User: The target is a DUF2267 domain-containing protein from Actinomycetes.

Target sequence: MDDREFFQTVADRTQLSRQEAADVTRATLETLAARLSAGEARDLAQELPGQLRESLRRGPGEMEVFDPEESVRRVHERTGLSEPEADRGVRAVLATLREAVSAEEYGHAMSQLGGEFARMAESVR

Starting antibody Fv, numbered sequentially along each chain: VH: QVQLQESGPGLVKPSQTLSLTCSFSGFSLTTPGTAVGWIRQPSGKGLEWLAYIFSLGVTLYNPSLKSRLTISKDTSKNQVSLKITSVTAADTAVYFCARLGEYGLDYWGQGTLVTVSS VL: DIQMTQSTSSLSASVGDRVTITCRASQRIYNYVAWYQQKPGKAVKLLIYYANSLQSGVPSRFSGSGSGTDYTLTISSLQQEDFATYFCQQSLGGPETFGQGTKLEIK

The two are predicted to dock like this:
């Protein structure tokens, strides 16, 4: 899946514009990068096209552990979308990521994120 | 009326693959966001989460065992399976399956003892 | 990994007592704590979820409280059937982890 296909899939799942879908995708991946170990963020990024790979680049800081509500809040703040729109965006990006990367790498990432994030990903077809 | 029941081999030799099956009734693994998981308890010790499988197929594994674990489901049979490869004595435990609902592991089986011994 | 510590492994009490069992997380877990009851030969039972919400079918003498890293399960008036082992569990991050358990015994 290339970055154009990824953004269009998110747009279709959220009823957002293509630009809004691109914004929420980047913000969500940046938020996930903070929530994953550096090794896992790197491994996941290697299966994504260039724009999306850059959004998973972590700085040198430690892995943060925060809940799904904080993830939505960060995305809301970074994109200017409403909290309900950011919530739909986060869920759609998690679901689209499942289709864009191998089941093995997706499972590794979700194992660090935990069952609540997996449940969010499953809320979207 | 939700019920889960584990079945397993009882005794497994070191280096072999341990296979477990969870059969359940009173729900189907078809509602998005619902999962079945495996948890184990060595004798006299605490509980250790092993894996989840969600209705849409997302799998989560405990990183300490990840390369040894495979979880799978047969939705039409209301069954979930777990395989653990290359077992050692450290894998001797009571194995539980449980449903992960919206609020936690809300229904559990009674557990099945698996002993790894020469 | 987030560690859950139950500092008391065994506790003796009498029927009618008020009992508290504590659980400490190695970091803030935002109330993603559940409490479970385990008796020999029986299925494990969910008692409390989200730190303080009572699971359906669980007697109201059970309650949960806490925030941040420190959480408690309280039994307001201990009954004969409450002698069991109690585990806390965090569900904030993978791997999901349990406390080592607190066994509640008859004094």
């Amino acid at each position: 899946m290339d970055d154009r296909e990824f953004f269009q899939t998110v747009a279709d799942r959220t009823q957002l514009s293509r630009q809004e879908a691109a914004d929420v995708t980047r913000a969500t991946l940046e938020t996930l990068a903070a929530r994953l170990s550096a090794g896992e963020a790197r491994d996941l990024a290697q299966e994504l096209p260039g724009q999306l790979r850059e959004s998973l680049r972590r700085g040198p800081g430690e892995m943060e552990v925060f809940d799904p509500e904080e993830s939505v809040r960060r995305v809301h703040e970074r994109t200017g979308l409403s909290e309900p729109e950011a919530d739909r965006g986060v869920r759609a990006v998690l679901a689209t990521l499942r289709e864009a990367v191998s089941a093995e790498e997706y499972g590794h990432a979700m194992s660090q994120l935990g069952g609540e994030f997996a449940r969010m990903a499953e809320s979207v077809r | 009326q939700v019920q889960l029941q584990e079945s397993g081999p009882g005794l497994v030799k070191p280096s072999q693959t341990l296979s477990l099956t969870c059969s359940f009734s009173g729900f189907s693994l078809t509602t998005p966001g619902t999962a079945v998981g495996w948890i184990r308890q060595p004798s006299g010790k605490g509980l250790e989460w092993l894996a989840y499988i969600f209705s849409l197929g997302v799998t989560l594994y405990n990183p300490s065992l990840k390369s040894r674990l495979t979880i799978s489901k047969d939705t039409s049979k209301n069954q979930v399976s777990l395989k653990i490869t290359s077992v050692t004595a450290a894998d001797t435990a009571v194995y539980f399956c449980a449903r992960l609902g919206e609020y936690g592991l809300d229904y559990w089986g009674q557990g099945t003892l698996v002993t790894v011994s020469s | 990994d987030i560690q859950m510590t139950q500092s008391t492994s065994s506790l003796s009490a009498s029927v009618g007592d008020r009992v508290t069992i504590t659980c400490r997380a190695s970091q803030r877990i935002y109330n993603y704590v559940a409490w479970y009851q385990q008796k020999p030969g029986k299925a494990v039972k969910l008692l409390i979820y989200y730190a303080n919400s009572l699971q359906s079918g669980v007697p109201s003498r059970f309650s949960g409280s806490g925030s941040g890293t420190d959480y408690t399960l309280t039994i307001s008036s201990l009954q004969q059937e409450d002698f069991a082992t109690y585990f806390c569990q965090q569900s904030l991050g993978g791997p999901e982890t349990f406390g080592q358990g607190t066994k509640l015994e008859i004094k």

Reply: None of these binders has been made or assayed, so structures and binding effects alike are predictions.

User: What does VL L92D do?

Reply: Predicted binding is greatly reduced. VL Leu92 lies against target Val65 and Asp67, and its backbone hydrogen-bonds to Arg35. Aspartate plausibly sacrifices nonpolar contact and repels Asp67, but the variant yields no reliable complex to inspect.

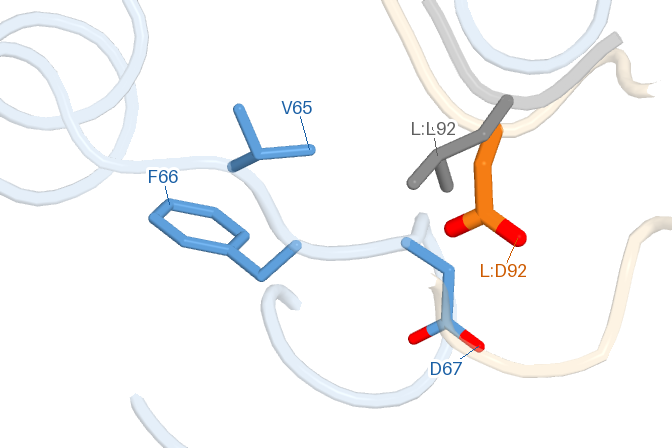
VL L92D, with the old side chain gray, the new one orange, and target Val65, Phe66 and Asp67 blue. Throughout, dashed lines are the polar contacts of just the one model drawn; the discussion ignores those that don't recur across predictions.

User: What about VH V58F + VL G94I?

Reply: There is a large predicted loss. VH Val58 nestles among target Arg98, Tyr106, Met110 and Glu122, whereas phenylalanine keeps only Tyr106. VL Ile94 touches target Gly114 but loses glycine's backbone hydrogen bond to Gln112. Either replacement may be too bulky.

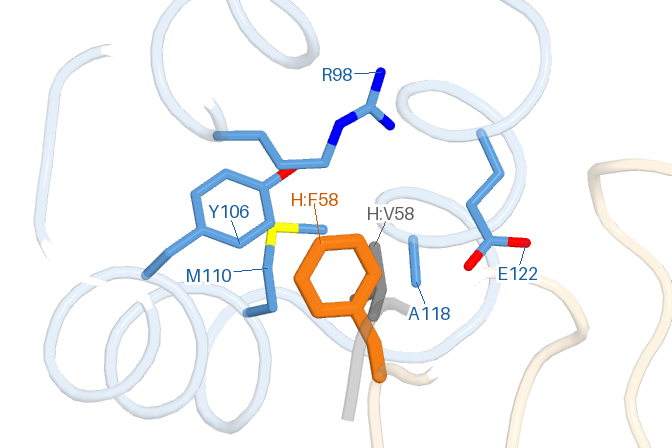
VH V58F with target Arg98, Tyr106, Met110, Ala118 and Glu122.

User: And VH L56A + VH T59E?

Reply: The pair is predicted to weaken binding. VH Ala56 retains leucine's packing and backbone hydrogen bond with target Glu122, while VH position 59 only grazes target Gly107 and Ser111 either way. These contacts do not explain the loss.

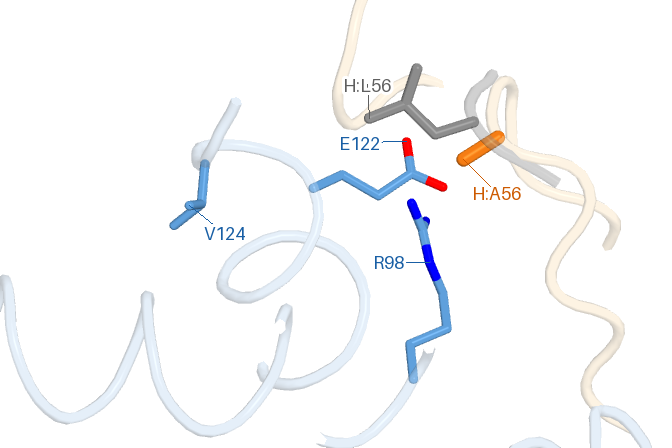
VH L56A with target Arg98, Glu122 and Val124.

User: How does VL Y30N fare?

Reply: Predicted binding is improved, and this variant becomes the incumbent. The CDR-L1 tyrosine only skims target Val65, Phe66 and Asp67. Asparagine stays lightly in touch with Asp67, and VL Leu92 gains packing against target Phe66. Removing an underused ring may let this target loop settle closer to the leucine.

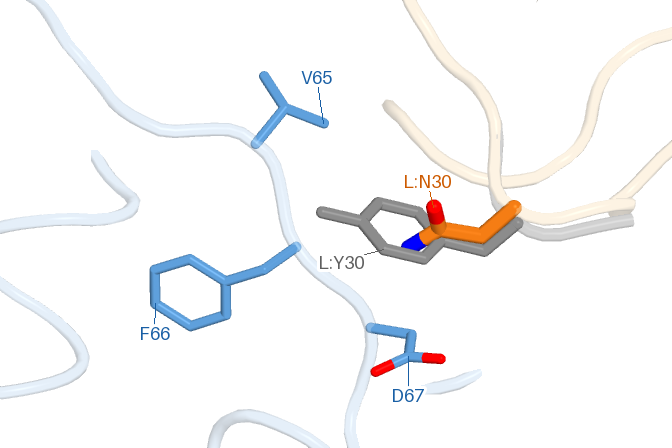
VL Y30N with target Val65, Phe66 and Asp67.

User: What happens with VH T59K + VL N30Y?

Reply: Predicted binding is reduced. VH Lys59, like threonine, hardly reaches the target. The restored VL Tyr30 rests on target Asp67, but VL Tyr32 loses its hydrogen bond to that residue, and VH Gly57 and Val58 lose contacts with target Glu122. Undoing the earlier gain could account for this without any harm from lysine.

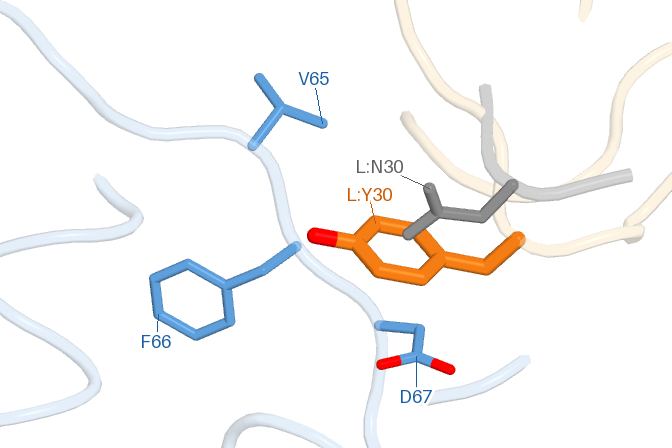
VL N30Y with target Val65, Phe66 and Asp67.

User: And VH L56T + VL N30Y?

Reply: This brings a large predicted loss. VH Thr56 hydrogen-bonds to target Glu122 in place of leucine's backbone bond, and VL Tyr30 again leans on target Asp67. VH Gly33 loses its bond to target Arg119, and VH Phe54 leaves target Gly115. The tyrosine probably contributes, and threonine's branch near the backbone may disturb CDR-H2.

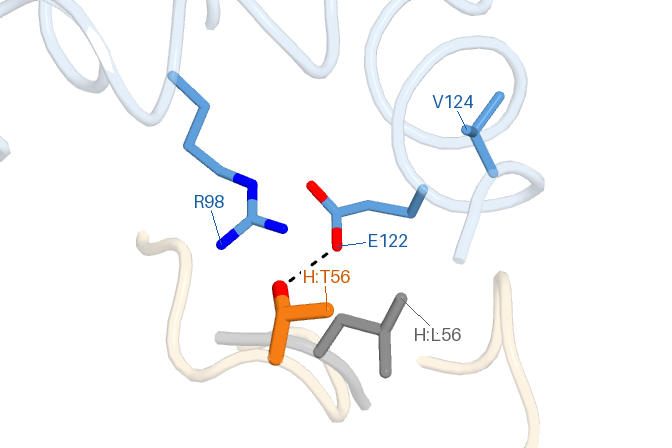
VH L56T with target Arg98, Glu122 and Val124.

User: What about VH T34H + VH L60H?

Reply: Predicted binding is sharply reduced. VH position 34 gives up only a faint contact with target Glu122. VH Leu60 covers target Met110, Ser111, Gly114 and Ala118; histidine packs against just Ser111 and Gly114, adding hydrogen bonds to the Met110 and Gly115 backbones. VL Gly94 also loses its bond to target Gln112. Polar bonds may be poor compensation for leucine's nonpolar fit, though neither replacement is isolated.

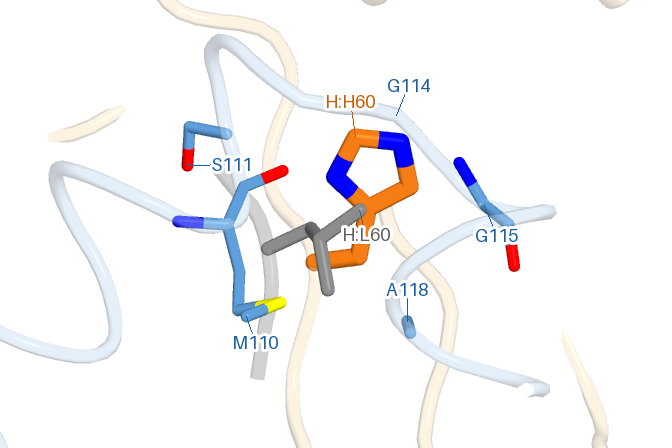
VH L60H with target Met110, Ser111, Gly114, Gly115 and Ala118.

User: What does VH P32T + VL Q27P do?

Reply: Predicted binding is essentially unchanged, so the incumbent stays. VH Thr32 loosens proline's contact with target Glu122, and VL Pro27 drops glutamine's contact with target Val65. Both may be dispensable, or a new hydrogen bond from VH Ser55 to target Glu122 may compensate.

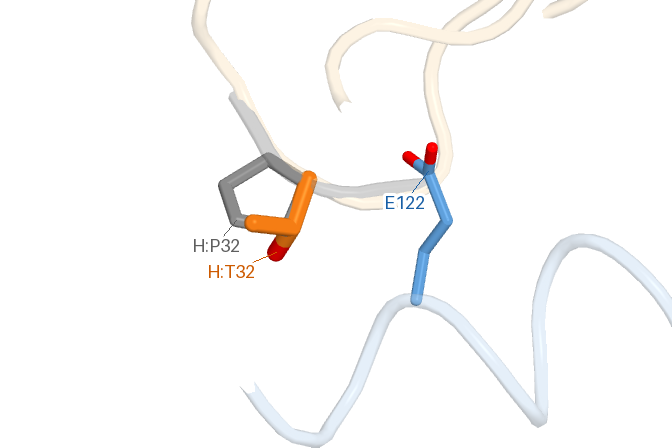
VH P32T with target Glu122.

User: And VH L56A + VL L92V?

Reply: The result is a predicted loss. VH Ala56 keeps its hold on target Glu122 and adds a backbone bond to Arg98. VL Val92 retains target Arg35 and Asp67 but, shorter than leucine, misses Val65 and Phe66. That lost nonpolar contact is one plausible cause.

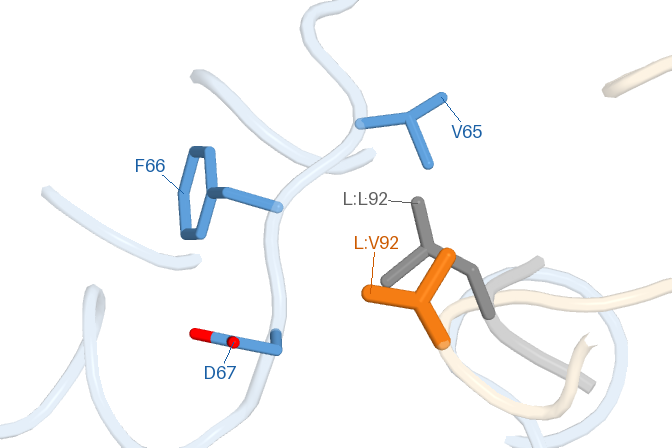
VL L92V with target Val65, Phe66 and Asp67.

User: What about VL L92V alone?

Reply: It too is predicted to weaken binding. Valine reaches target Phe66 and Asp67 here but still misses Val65, and VH backbone bonds to target Arg119 and Glu122 disappear. With both aspartate and valine disfavored, this position seems to need leucine's reach as well as its nonpolar character.

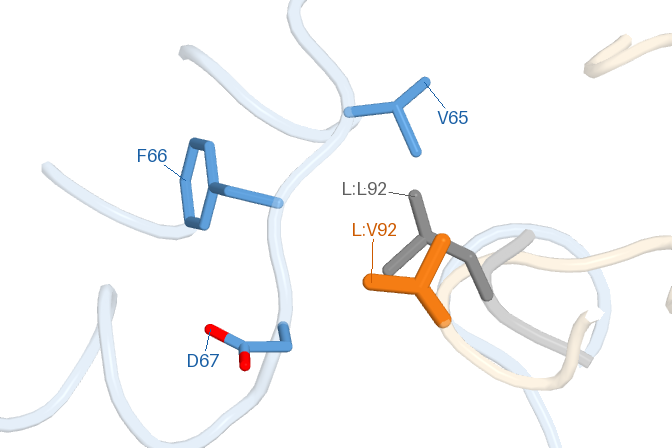
VL L92V with target Val65, Phe66 and Asp67.

User: How does VH E102R fare?

Reply: Predicted binding is about the same, and the replacement is not kept. The CDR-H3 glutamate brushes target Glu116 and Arg119, and arginine brushes only Arg119. Reversing the charge probably matters little because neither side chain is closely engaged.

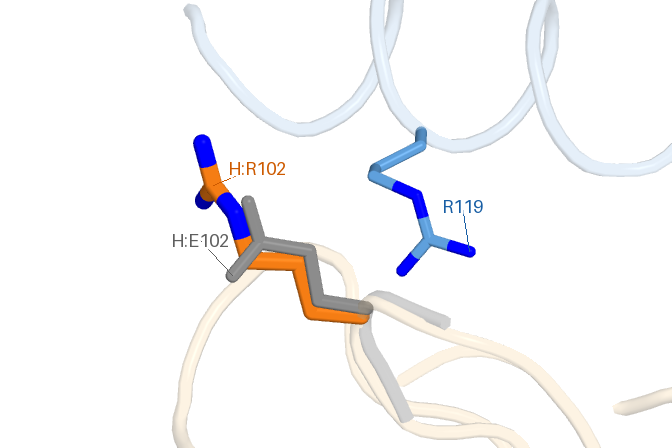
VH E102R with target Arg119.

User: What happens with VH Y61G + VL G94Y?

Reply: The pair is predicted to weaken binding greatly. VH position 61 keeps its backbone bond to target Ser111 without the ring. VL Tyr94 lies against target Ser111 and Gln112 but forfeits the backbone bond to Gln112, as isoleucine does. This suggests that glycine permits a close backbone approach, although both of its replacements come paired with another change.

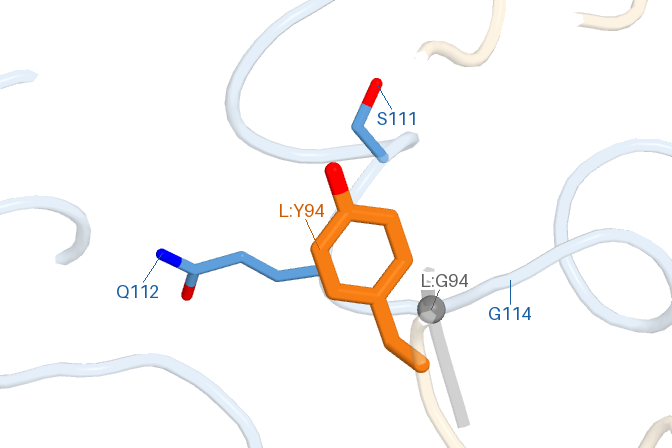
VL G94Y with target Ser111, Gln112 and Gly114.

User: And VH G101D + VL N30Y?

Reply: Predicted binding is reduced. VH Asp101 preserves glycine's backbone bond to target Arg119 without adding a salt bridge, and VH Phe54 loses its packing on that arginine. VL Tyr30 returns to target Asp67. Since the tyrosine is already disfavored, the loss cannot be pinned on aspartate.

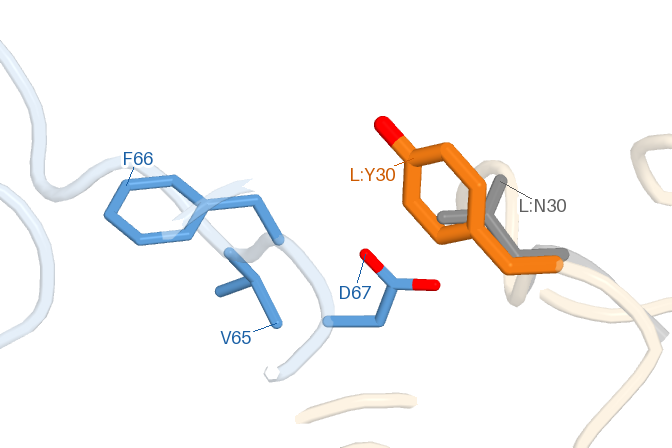
VL N30Y with target Val65, Phe66 and Asp67.

User: What does VH G101I do?

Reply: It leaves predicted binding roughly unchanged, and the incumbent stands. The backbone bond to target Arg119 survives, so there appears to be room for a side chain. VH Tyr103 gains a backbone bond to target Glu116, perhaps offset by VH Glu102 approaching that same negative charge.

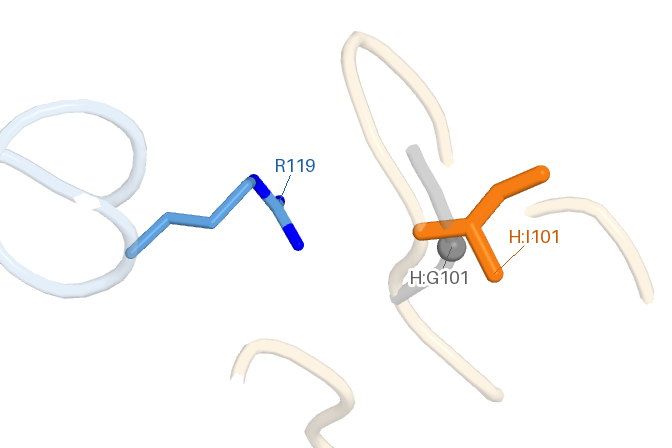
VH G101I with target Arg119.

User: What about VH L56F + VL G93A?

Reply: There is a predicted gain, making this the incumbent. VH Phe56 keeps leucine's contacts with target Glu122 and adds a backbone bond to Arg98. VL Ala93 extends glycine's glancing contacts with target Arg35, Val65 and Gln112 to Leu113 and Gly114, while VL Glu96 gains a hydrogen bond to the backbone of target Gly115. Either replacement could be responsible.

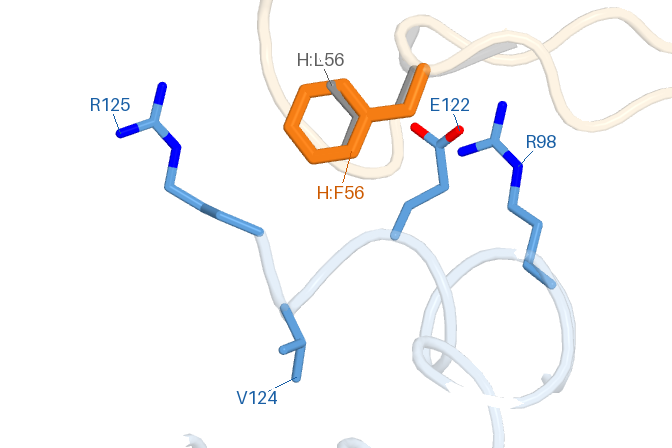
VH L56F with target Arg98, Glu122, Val124 and Arg125.

User: And VH F56L?

Reply: Predicted binding is effectively unchanged, and the incumbent keeps phenylalanine. Leucine loses the backbone bond to target Arg98 but holds on to Glu122. That points to VL G93A as the main source of the preceding gain, perhaps because its methyl group fills a small gap or steadies CDR-L3.

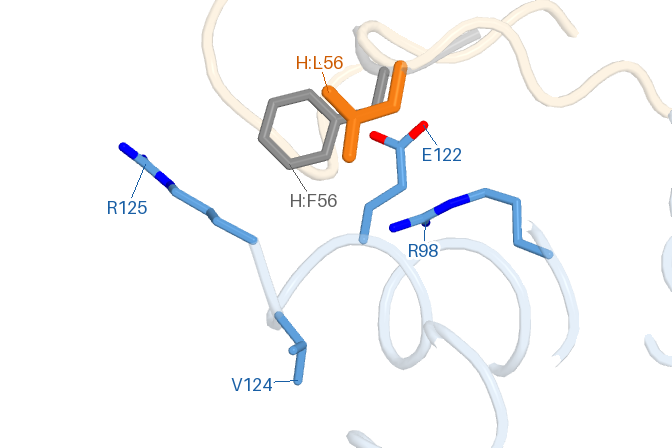
VH F56L with target Arg98, Glu122, Val124 and Arg125.

User: How does VH T59K + VL Y32R fare?

Reply: It is predicted to strengthen binding and becomes the incumbent. VL Tyr32 hydrogen-bonds to target Asp67 and lies against Asp67 and Glu116. Arginine instead forms salt bridges with target Asp67, Glu69 and Glu116, its long, positive side chain suiting this acidic cluster. VH Lys59 stays at the fringe, near target Gly107 and Ser111, while VH Phe56 gains packing on target Arg98. The salt bridges are the likelier explanation, but no variant isolates the arginine.

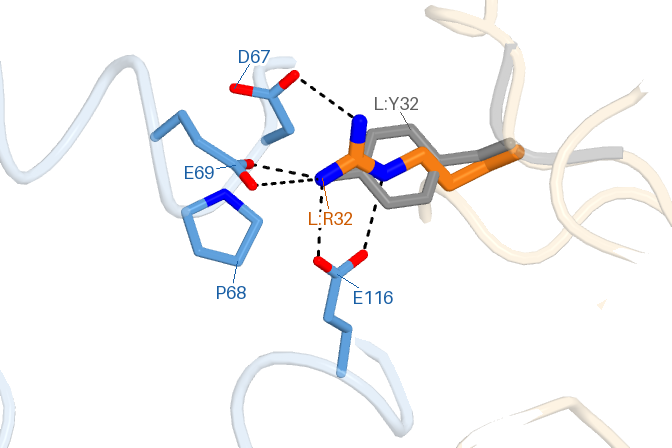
VL Y32R with target Asp67, Pro68, Glu69 and Glu116.

User: Which design is best overall?

Reply: It is this incumbent, carrying VH L56F + VH T59K + VL Y30N + VL Y32R + VL G93A. Its predicted binding is greatly improved over the start, and its interface is modelled with confidence.

Final sequences: VH: QVQLQESGPGLVKPSQTLSLTCSFSGFSLTTPGTAVGWIRQPSGKGLEWLAYIFSFGVKLYNPSLKSRLTISKDTSKNQVSLKITSVTAADTAVYFCARLGEYGLDYWGQGTLVTVSS VL: DIQMTQSTSSLSASVGDRVTITCRASQRINNRVAWYQQKPGKAVKLLIYYANSLQSGVPSRFSGSGSGTDYTLTISSLQQEDFATYFCQQSLAGPETFGQGTKLEIK

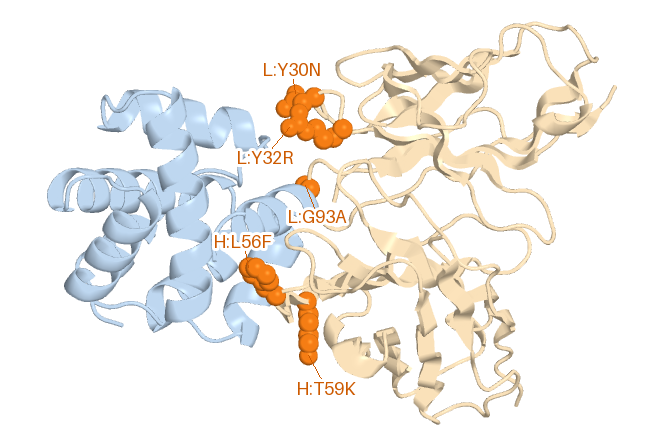
The whole final complex, with the target pale blue, the binder pale orange, and side chains that differ from the start as orange spheres.

User: What does this target want from a binder?

Reply: On VL, the predictions favor leucine at 92 against target Val65, Phe66 and Asp67, and asparagine at 30, which hydrogen-bonds to target Asp67 in the final model. Alanine appears helpful at VL 93. On paired evidence only, they favor arginine at VL 32 facing the acidic cluster and glycine at VL 94 beside target Gln112.

On VH, the favored design lays nonpolar Phe54, Val58 and Leu60 along the target's helical surface from Tyr106 to Glu122, with leucine or phenylalanine at VH 56. Backbone bonds from VH 33, 56, 61 and 101 hold target Ser111, Arg119 and Glu122. VH 101 tolerates isoleucine, and VH 102 arginine.

The predictions argue against aspartate or valine at VL 92 and tyrosine at VL 30. Less certainly, they also discourage bulk at VL 94 or VH 58, threonine at VH 56 and histidine at VH 60.